# Fitting a minibinder to a TetR family regulator

How does a small protein grip a surface where oily side chains lie among charged ones? Burying hydrocarbon is favorable, but stripping water from a charge is costly unless a partner compensates. This site on a TetR family transcriptional regulator from Nocardiopsis poses both problems.

Target sequence: MTAELSPPPERPTERLPEPDDLGRLLALRSARALADGADAEAGGGAPGPLPRRADLVLGAIVRRHVRHCAEQTARRRPHGTAAAPAPRPGGDRGRELTAALGRYRERVRTVIAQGLAEGSLGVPGAPAGLPARAAAAGASRRVLAVLDSACNWLGSPGAPPEHVLAEVYVDLVVRRLLAPPAGLRRPAP

The starting binder, 63 residues in two helices: MTKKEAEKALKKMRKKKKQFQKEAKKLIENNASIKDIREFIEEMVEFLKEYNKLEYEYLALQE

Backbone model:
């Protein structure tokens, strides 16, 4: 899959003609770290049962995402240090970024699918009978679309503490965007 | 609804997404508080819930 690493229009820049190559390098490292972290929260990279209820696993993934944004922006801010040489956009780095984002999205999708199956997550407005796989695929894209904004706030001088922001994102993603149907009971631990 | 109506609604929703990006820039420029940021994300989440609903309706029309 030749991928768009950012959805259009993702940022003020409609295309990437110039060397925001530091941003692309950081994006690749971020995508790999986020995918690895999502795997860790889900009990490892191999398929298998989640170690905890899916809504809790998704919340942990969201917290990692926000924390990672904070760490990335802090790393870029101390400045006097030039960034490492940027990779060329659209080449092997672009394919690697697409693959890493795909790994991350797929893990988020499988966690959401499990949440739909166990009733700890839902997709409000999904028609009755929509297969969980299809519902989870759409939902994972929306979760990542929401999370994409996290780095905006954490890059500013007045940025809120990342843990406060993380809980806002957890609440709005897990309990609002993916609110389960009313009256569902959680499985006993 | 018809497929054409669903496609028009989805196009309108993609346009709204661009508007959220513009609003985010203003919030950053104005050093928005955590309360302002939460309200923005809340609005975006509600928009995405409606977009999900439209997208699923559109997919159902494909059959």
């Amino acid at each position: 899959m030749t991928a768009e690493l950012s959805p259009p229009p993702e940022r003020p820049t409609e295309r990437l003609p110039e060397p925001d190559d530091l941003g692309r390098l950081l994006a690749l490292r971020s995508a790999r770290a986020l995918a690895d972290g999502a795997d860790a929260e889900a009990g490892g990279g191999a398929p298998g049962p989640l170690p905890r209820r899916a809504d809790l696993v998704l919340g942990a993934i969201v917290r990692r995402h926000v924390r990672h944004c904070a760490e990335q922006t802090a790393r870029r801010r101390p400045h006097g240090t030039a960034a490492a040489p940027a990779p060329r956009p659209g080449g092997d780095r672009g394919r690697e970024l697409t693959a890493a984002l795909g790994r991350y999205r797929e893990r988020v999708r499988t966690v959401i699918a499990q949440g739909l199956a166990e009733g700890s997550l839902g997709v409000p407005g999904a028609p009755a009978g929509l297969p969980a796989r299809a519902a989870a695929a759409g939902a994972s894209r929306r979760v990542l679309a929401v999370l994409d904004s996290a780095c905006n706030w954490l890059g500013s001088p007045g940025a809120p503490p990342e843990h406060v922001l993380a809980e806002v994102y957890v609440d709005l993603v897990v309990r609002r965007l993916l609110a389960p149907p009313a009256g569902l009971r959680r499985p006993a631990p | 609804m018809t497929k054409k109506e669903a496609e028009k609604a989805l196009k309108k929703m993609r346009k709204k997404k661009k508007q959220f990006q513009k609003e985010a820039k203003k919030l950053i420029e104005n050093n928005a508080s955590i309360k302002d940021i939460r309200e923005f994300i809340e609005e975006m989440v509600e928009f995405l819930k409606e977009y999900n609903k439209l997208e699923y309706e559109y997919l159902a029309l494909q059959e």

The effect of each replacement is inferred from how a prediction model rates the interface, so structures and outcomes alike are computed, not measured. Each trial modifies the reference, the best design so far, and only replacements that improve on it carry forward. Residues numbered above 63 always belong to the target.

## Trial 1: tyrosine in place of Ile34, valine in place of Leu48, alanine in place of Lys49

The binder's Ile34 rests on target Pro160, Val164, Leu165 and Val168, its Leu48 on Arg142, and its Lys49 on Pro124 and Leu177. What follows when one grows and two shrink?

Result: Predicted binding is greatly reduced. The binder cannot be placed reliably, so no contacts are available to explain why.

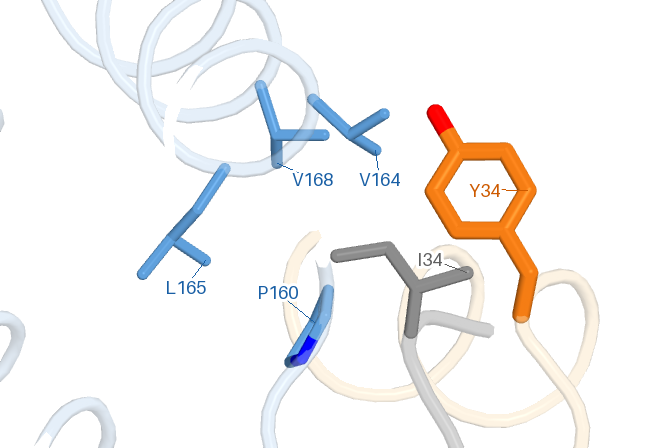
Tyrosine (orange) in place of Ile34 (gray), with target Pro160, Val164, Leu165 and Val168 (blue). In every panel, a dashed line is a polar contact in that particular model; the discussion ignores those that don't recur across predictions.

## Trial 2: isoleucine in place of Val45 and Leu48, alanine in place of Glu46

In the binder, Val45 touches Arg176 and Leu177, Glu46 forms a salt bridge with Arg176, and Leu48 meets Arg142. Does a more oily face help?

Result: The design ranks lower. Ile45 trades Arg176 for Leu172, and Ile48 keeps Arg142. The salt bridge disappears, which may contribute.

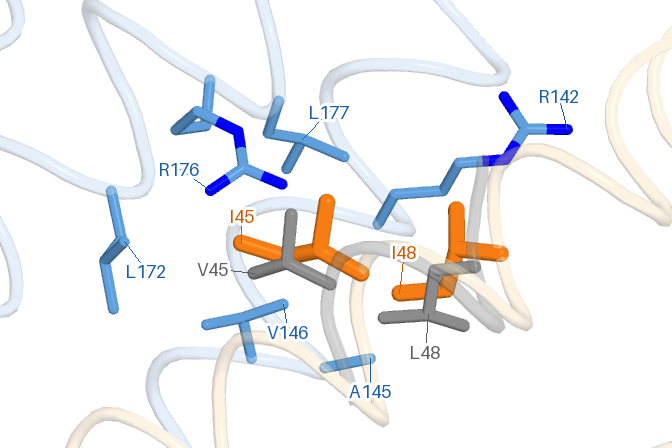
Isoleucine in place of Val45 and Leu48, with target Arg142, Leu172, Arg176 and Leu177.

## Trial 3: alanine in place of Lys25, isoleucine in place of Leu48, arginine in place of Lys53

Binder Lys25 has no lasting target contact, Leu48 lies against Arg142, and Lys53 against Gly125. How do these replacements fare?

Result: This is a poorer predicted binder. Ile48 adds Leu177, while Arg53 only grazes Gly125. The contacts single out no cause.

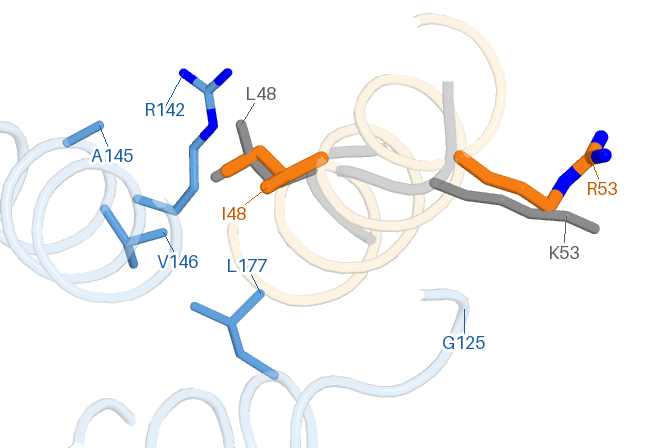
Isoleucine in place of Leu48 and arginine in place of Lys53, with target Gly125, Arg142 and Leu177.

## Trial 4: alanine in place of Ile34

Binder Ile34 covers the patch formed by Pro160, Val164, Leu165 and Val168. What does trimming it to a methyl group do?

Result: The variant is expected to be a much weaker binder. Ala34 reaches only Pro160, and binder Arg38 loses Leu172. Alanine is probably too small to cover this hydrophobic patch.

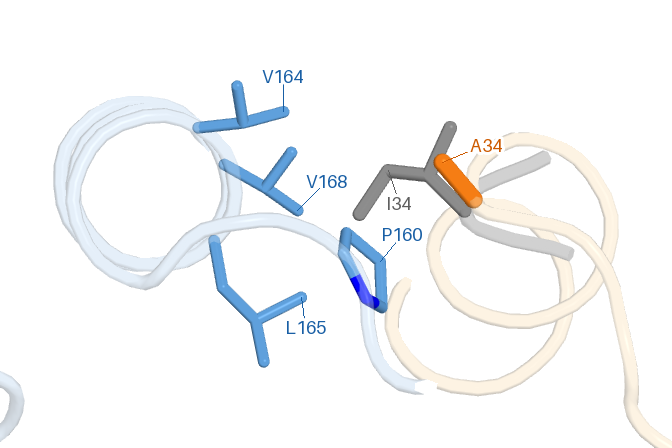
Alanine in place of Ile34, with target Pro160, Val164, Leu165 and Val168.

## Trial 5: arginine in place of Lys25, threonine in place of Ile37, asparagine in place of Leu48

Binder Lys25 lacks a steady partner, Ile37 touches Trp153 and Pro160, and Leu48 touches Arg142. Do polar groups suit these spots?

Result: Predicted binding is reduced. Asn48 hydrogen-bonds to Arg142 and touches Val146, but Thr37 loses Pro160, and binder Ile34 loses Leu165 and Val168. Lost hydrophobic packing plausibly outweighs the new bond.

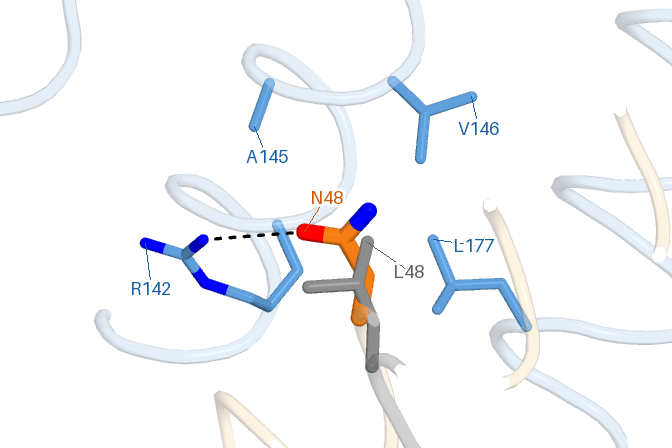
Asparagine in place of Leu48, with target Arg142 and Val146.

## Trial 6: leucine in place of Ile34, isoleucine in place of Val45 and Leu48

The binder's Ile34 sits on the Pro160 patch, Val45 on Arg176 and Leu177, and Leu48 on Arg142. Does shape matter when all three stay hydrophobic?

Result: It ranks lower. Leu34 loses Leu165, Ile45 adds Leu172, Ile48 keeps Arg142, and binder Tyr56 leaves Ala135. Isoleucine at 48 recurs from trials 2 and 3, so branching near the backbone may fit poorly there, though other replacements accompany it each time.

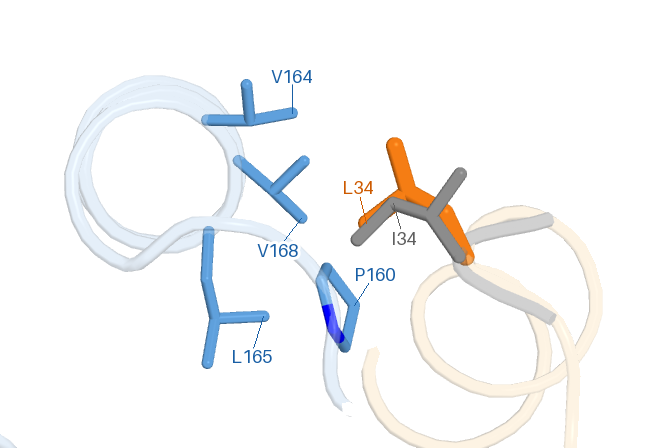
Leucine in place of Ile34, with target Pro160, Val164, Leu165 and Val168.

## Trial 7: threonine in place of Asn52, phenylalanine in place of Tyr56, leucine in place of Gln62

Binder Asn52 hydrogen-bonds to Arg142. Its neighbor Tyr56 lies on Val123, Ala126, Pro127 and Leu130 and bonds to the Ala135 backbone, while Gln62 has no regular target partner. What are these hydrogen bonds worth?

Result: Predicted binding is essentially unchanged. Thr52 merely brushes the target, Phe56 retains Ala126, Pro127 and Leu130, and Leu62 stays free. Both bonds vanish, suggesting that neither is essential.

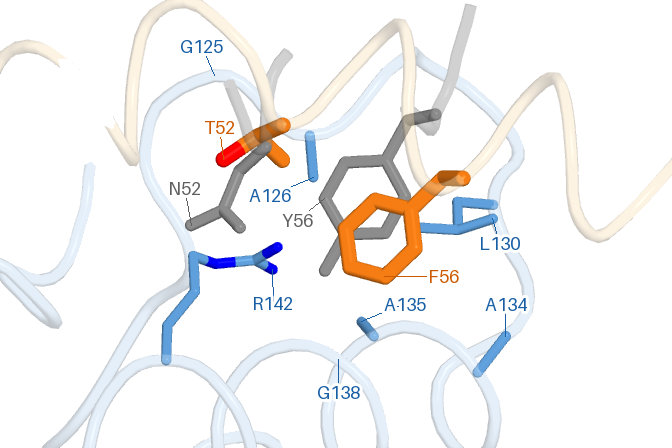
Phenylalanine in place of Tyr56 and threonine in place of Asn52, with target Ala126, Leu130, Ala135 and Arg142.

## Trial 8: aspartate in place of Glu55

Binder Glu55 forms a salt bridge with Arg142. What does a shorter acid do?

Result: The two rank about equally. Asp55 pairs with both Arg141 and Arg142, so either length apparently delivers the charge.

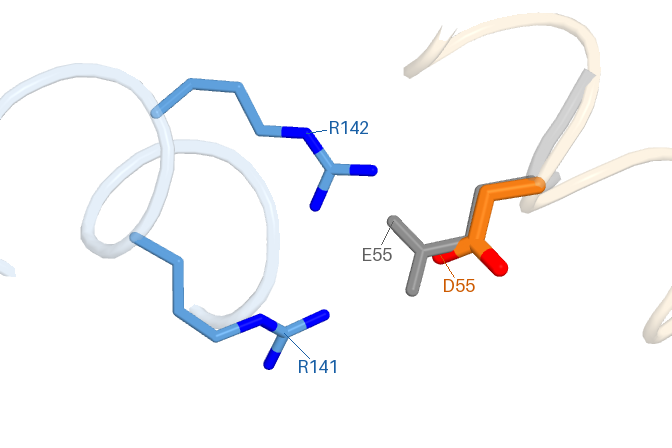
Aspartate in place of Glu55, with target Arg141 and Arg142.

## Trial 9: alanine in place of Ile28

Ile28, on the binder's first helix, presses against Asn152 and Trp153. What happens with less bulk here?

Result: Predicted binding is greatly improved, and this design becomes the reference. Ala28 keeps both partners. Elsewhere in the binder, Leu48 gains Ala145, Tyr56 gains Gly125, and Lys49 hydrogen-bonds to the Arg176 backbone. The smaller side chain probably lets the whole binder seat better.

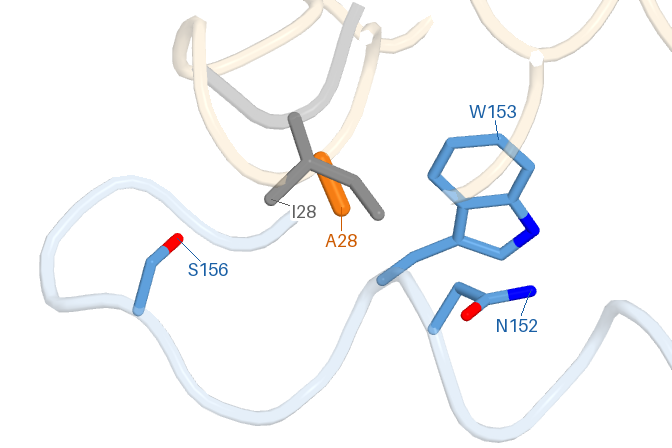
Alanine in place of Ile28, with target Asn152, Trp153 and Ser156.

## Trial 10: histidine in place of Lys49

Binder Lys49 lies along Arg176 and Leu177, bonding to the former's backbone. How does a ring compare?

Result: The variant is expected to be a weaker binder. His49 touches Pro124 and Leu177 and bonds to the Leu177 backbone instead. Binder Tyr56 loses Gly125, although new contacts appear elsewhere. Lysine's reach or charge may matter more than those gains.

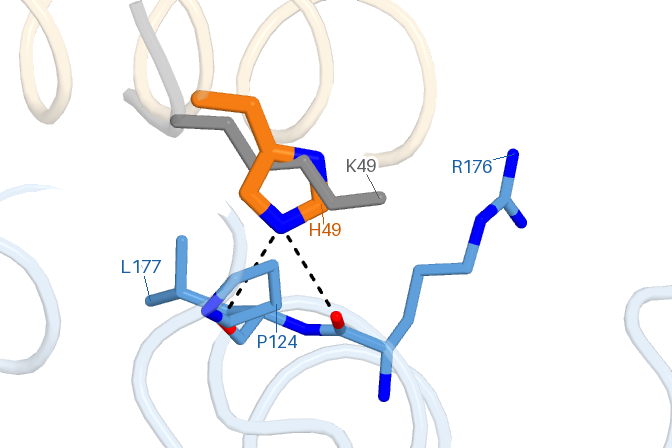
Histidine in place of Lys49, the old binder overlaid on the new pose, with target Pro124, Arg176 and Leu177.

## Trial 11: leucine in place of Asn31, phenylalanine in place of Tyr51, glutamine in place of Lys53

Asn31, in the binder's loop, skims Ser156, while its Tyr51 meets Arg142 and its Lys53 meets Gly125. What comes of reducing their polarity?

Result: The design ranks far lower. Phe51 keeps Arg142, Leu31 and Gln53 make only glancing contacts, and binder Tyr56 loses Gly125. These modest changes do not explain so large a drop.

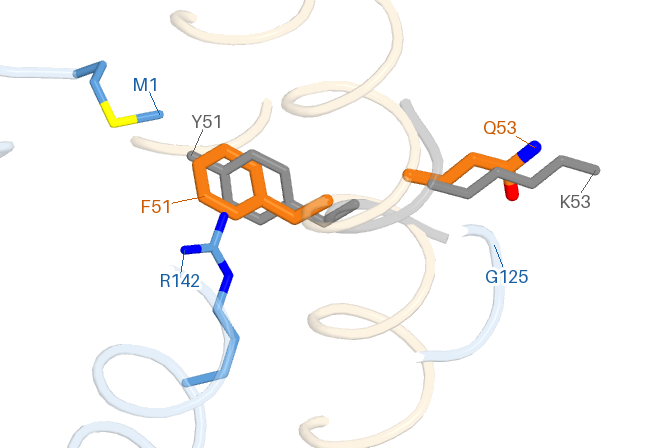
Phenylalanine in place of Tyr51 and glutamine in place of Lys53, with target Gly125 and Arg142.

## Trial 12: leucine in place of Ile34

Binder Ile34 still spans Pro160, Val164, Leu165 and Val168. What does its isomer do unaccompanied?

Result: Predicted binding is about the same. Leu34 holds only Pro160 and Val164, which appears to be enough.

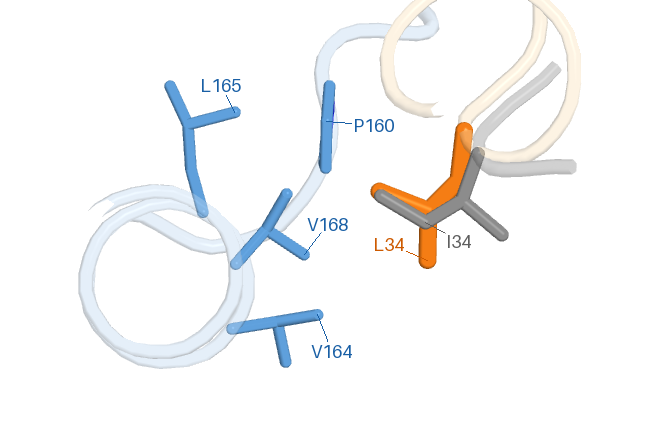
Leucine in place of Ile34, with target Pro160, Val164, Leu165 and Val168.

## Trial 13: lysine in place of Ala28

Binder Ala28 contacts Asn152 and Trp153. How does a long, charged side chain fare beside that aromatic ring?

Result: This is a much poorer predicted binder. Lys28 hardly engages either residue, and binder Tyr56 loses Gly125. With isoleucine and lysine both well below alanine, space here is probably tight.

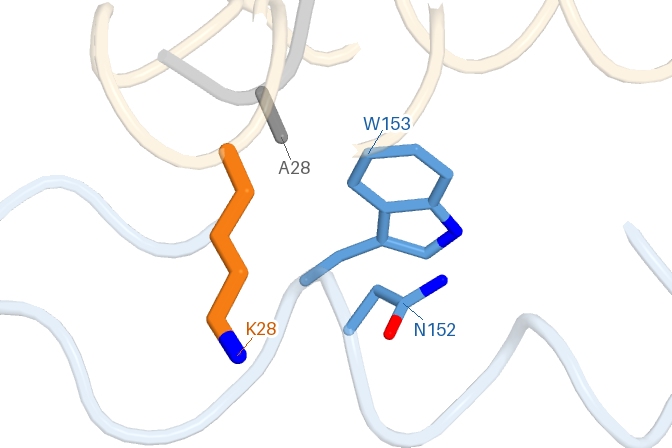
Lysine in place of Ala28, with target Asn152 and Trp153.

## Trial 14: methionine in place of Leu48, isoleucine in place of Asn52, leucine in place of Tyr56

Binder Leu48 and Asn52 both touch Arg142, while Tyr56 covers the target loop from Val123 to Leu130 and bonds to Ala135. How do three nonpolar replacements compare?

Result: The design is expected to be a stronger binder and becomes the reference. Met48 keeps Arg142, Ile52 reaches Pro124, Ala139, Arg142 and Leu177, and Leu56 touches just Gly125 and Ala126. Binder Val45 gains Val146 and Leu172, though Ile34 loses Leu165 and Val168. Ile52 may fill a hydrophobic hollow, but its effect is not isolated.

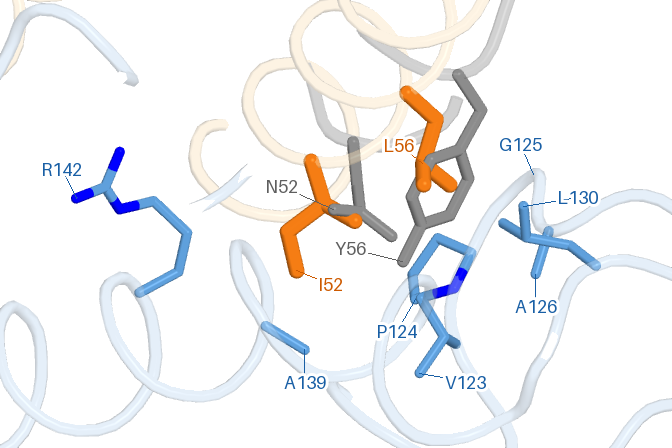
Leucine in place of Tyr56 and isoleucine in place of Asn52, with target Pro124, Gly125, Ala126, Ala139 and Arg142.

## Trial 15: asparagine in place of Leu10, isoleucine in place of Ala24, valine in place of Ile41

Binder Leu10 has no persistent target contact, Ala24 meets Trp153, and Ile41 meets Tyr169 and Leu172. What does redistributing their bulk do?

Result: Predicted binding is reduced. The binder shifts, with Asn10 bonding to the backbone of target Leu5, Ile24 adding Asn152, and Val41 keeping its partners. Binder Ala28 loses Asn152, and binder Lys17 loses salt bridges to target Glu18 and Asp21. Crowding near Trp153 is one possible cause.

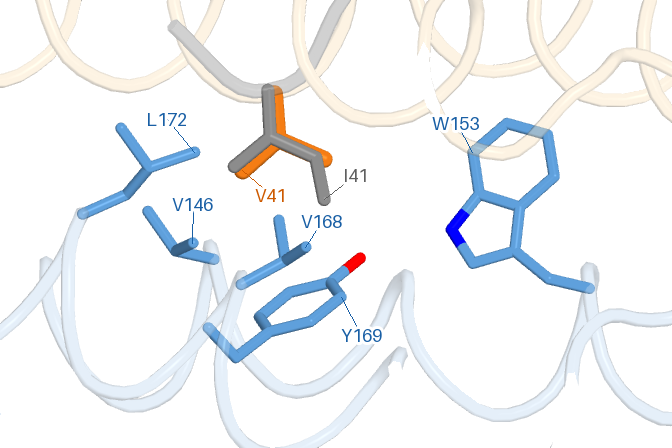
Valine in place of Ile41, with target Tyr169 and Leu172.

## Trial 16: glutamine in place of Met48

Binder Met48 leans on Arg142. Does the arginine prefer a polar neighbor of similar length?

Result: Glutamine ranks lower, even though it hydrogen-bonds to Arg142. Among other shifts, binder Lys17 loses target Glu18. As with asparagine earlier, the bond may not repay the cost of taking an amide out of water.

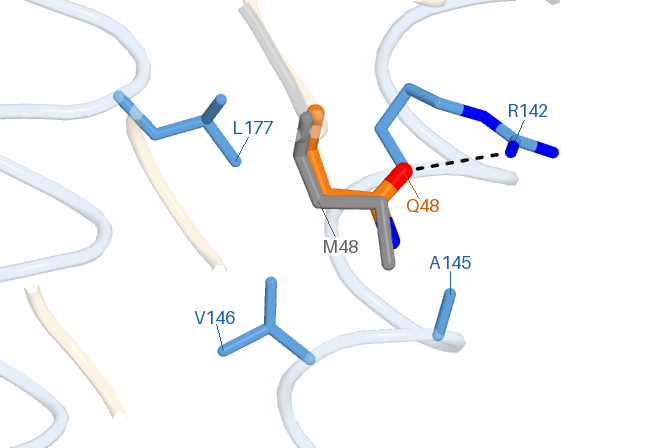
Glutamine in place of Met48, with target Arg142, Ala145, Val146 and Leu177.

## Trial 17: leucine in place of Met48

Binder Met48, against Arg142, is one of three replacements from trial 14. What happens when it alone is reversed?

Result: Predicted binding is practically unchanged, and the reference keeps methionine. Leu48 also touches Arg142. The earlier gain therefore probably comes from Ile52, Leu56 or both.

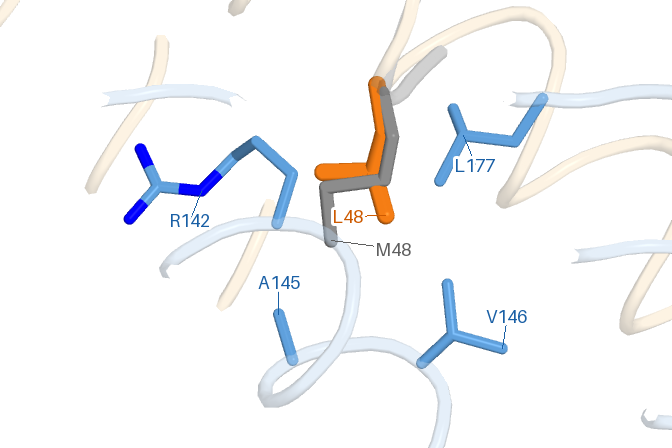
Leucine in place of Met48, with target Arg142, Ala145, Val146 and Leu177.

## Trial 18: leucine in place of Ile34

Binder Ile34 now touches only Pro160 and Val164. Does leucine behave differently in this setting?

Result: It ranks about level with the reference. Leu34 keeps both partners, and binder Glu46 loses its salt bridge to Arg176. Either isomer seems to serve.

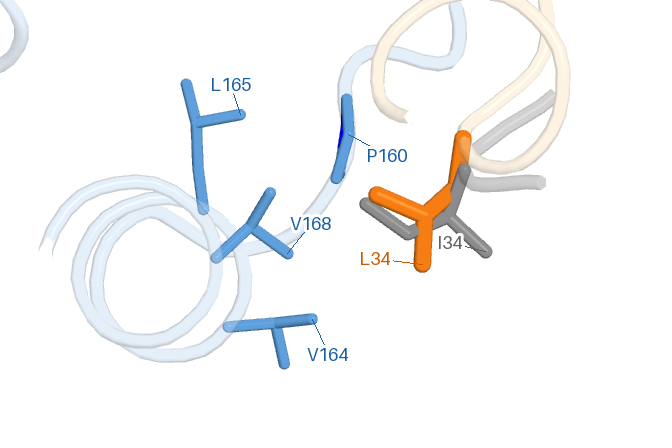
Leucine in place of Ile34, with target Pro160, Val164, Leu165 and Val168.

## What does this target want from a binder?

The best design comes from trial 14. It carries Ala28, Met48, Ile52 and Leu56, has a confidently modelled interface, and is a far better predicted binder than the start.

Final sequence: MTKKEAEKALKKMRKKKKQFQKEAKKLAENNASIKDIREFIEEMVEFMKEYIKLELEYLALQE

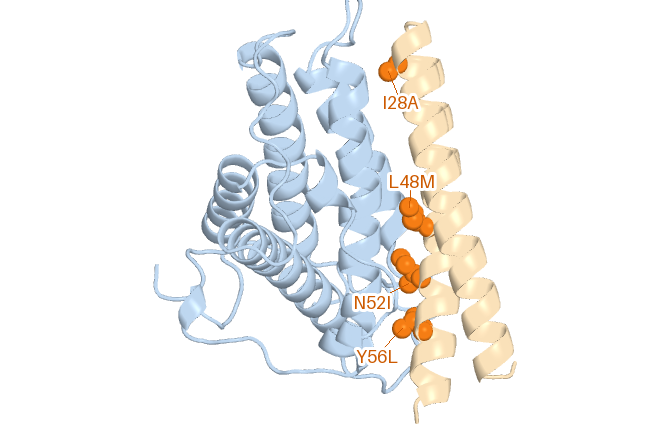
The final complex, with the target pale blue, the binder pale orange and side chains that differ from the start as orange spheres.

The predictions favor a hydrophobic stripe along the binder's second helix. Its Ile34, Ile37, Phe40, Ile41, Met44 and Val45 cover target Val146, Trp153, Pro160, Val164, Tyr169, Leu172 and Leu177. Size preferences are local: binder position 34 does well with isoleucine or leucine and badly with alanine, whereas position 28, beside Trp153, strongly favors alanine over isoleucine or lysine.

Around target Arg142, the predictions favor leucine or methionine at binder position 48, either acid at 55, and Ile52 and Leu56 taken together. Lysine is preferred to histidine at 49. Salt bridges flank the modelled interface, joining binder Lys17 to target Glu18 and Asp21, binder Arg38 to Asp171, and binder Glu46 to Arg176, though their individual worth is untested.

The predictions argue against bulk at 28, a tiny side chain at 34 and an amide at 48, and less certainly against valine or isoleucine at 48. Even beside an arginine, they favor a well-fitting nonpolar side chain over an added hydrogen bond.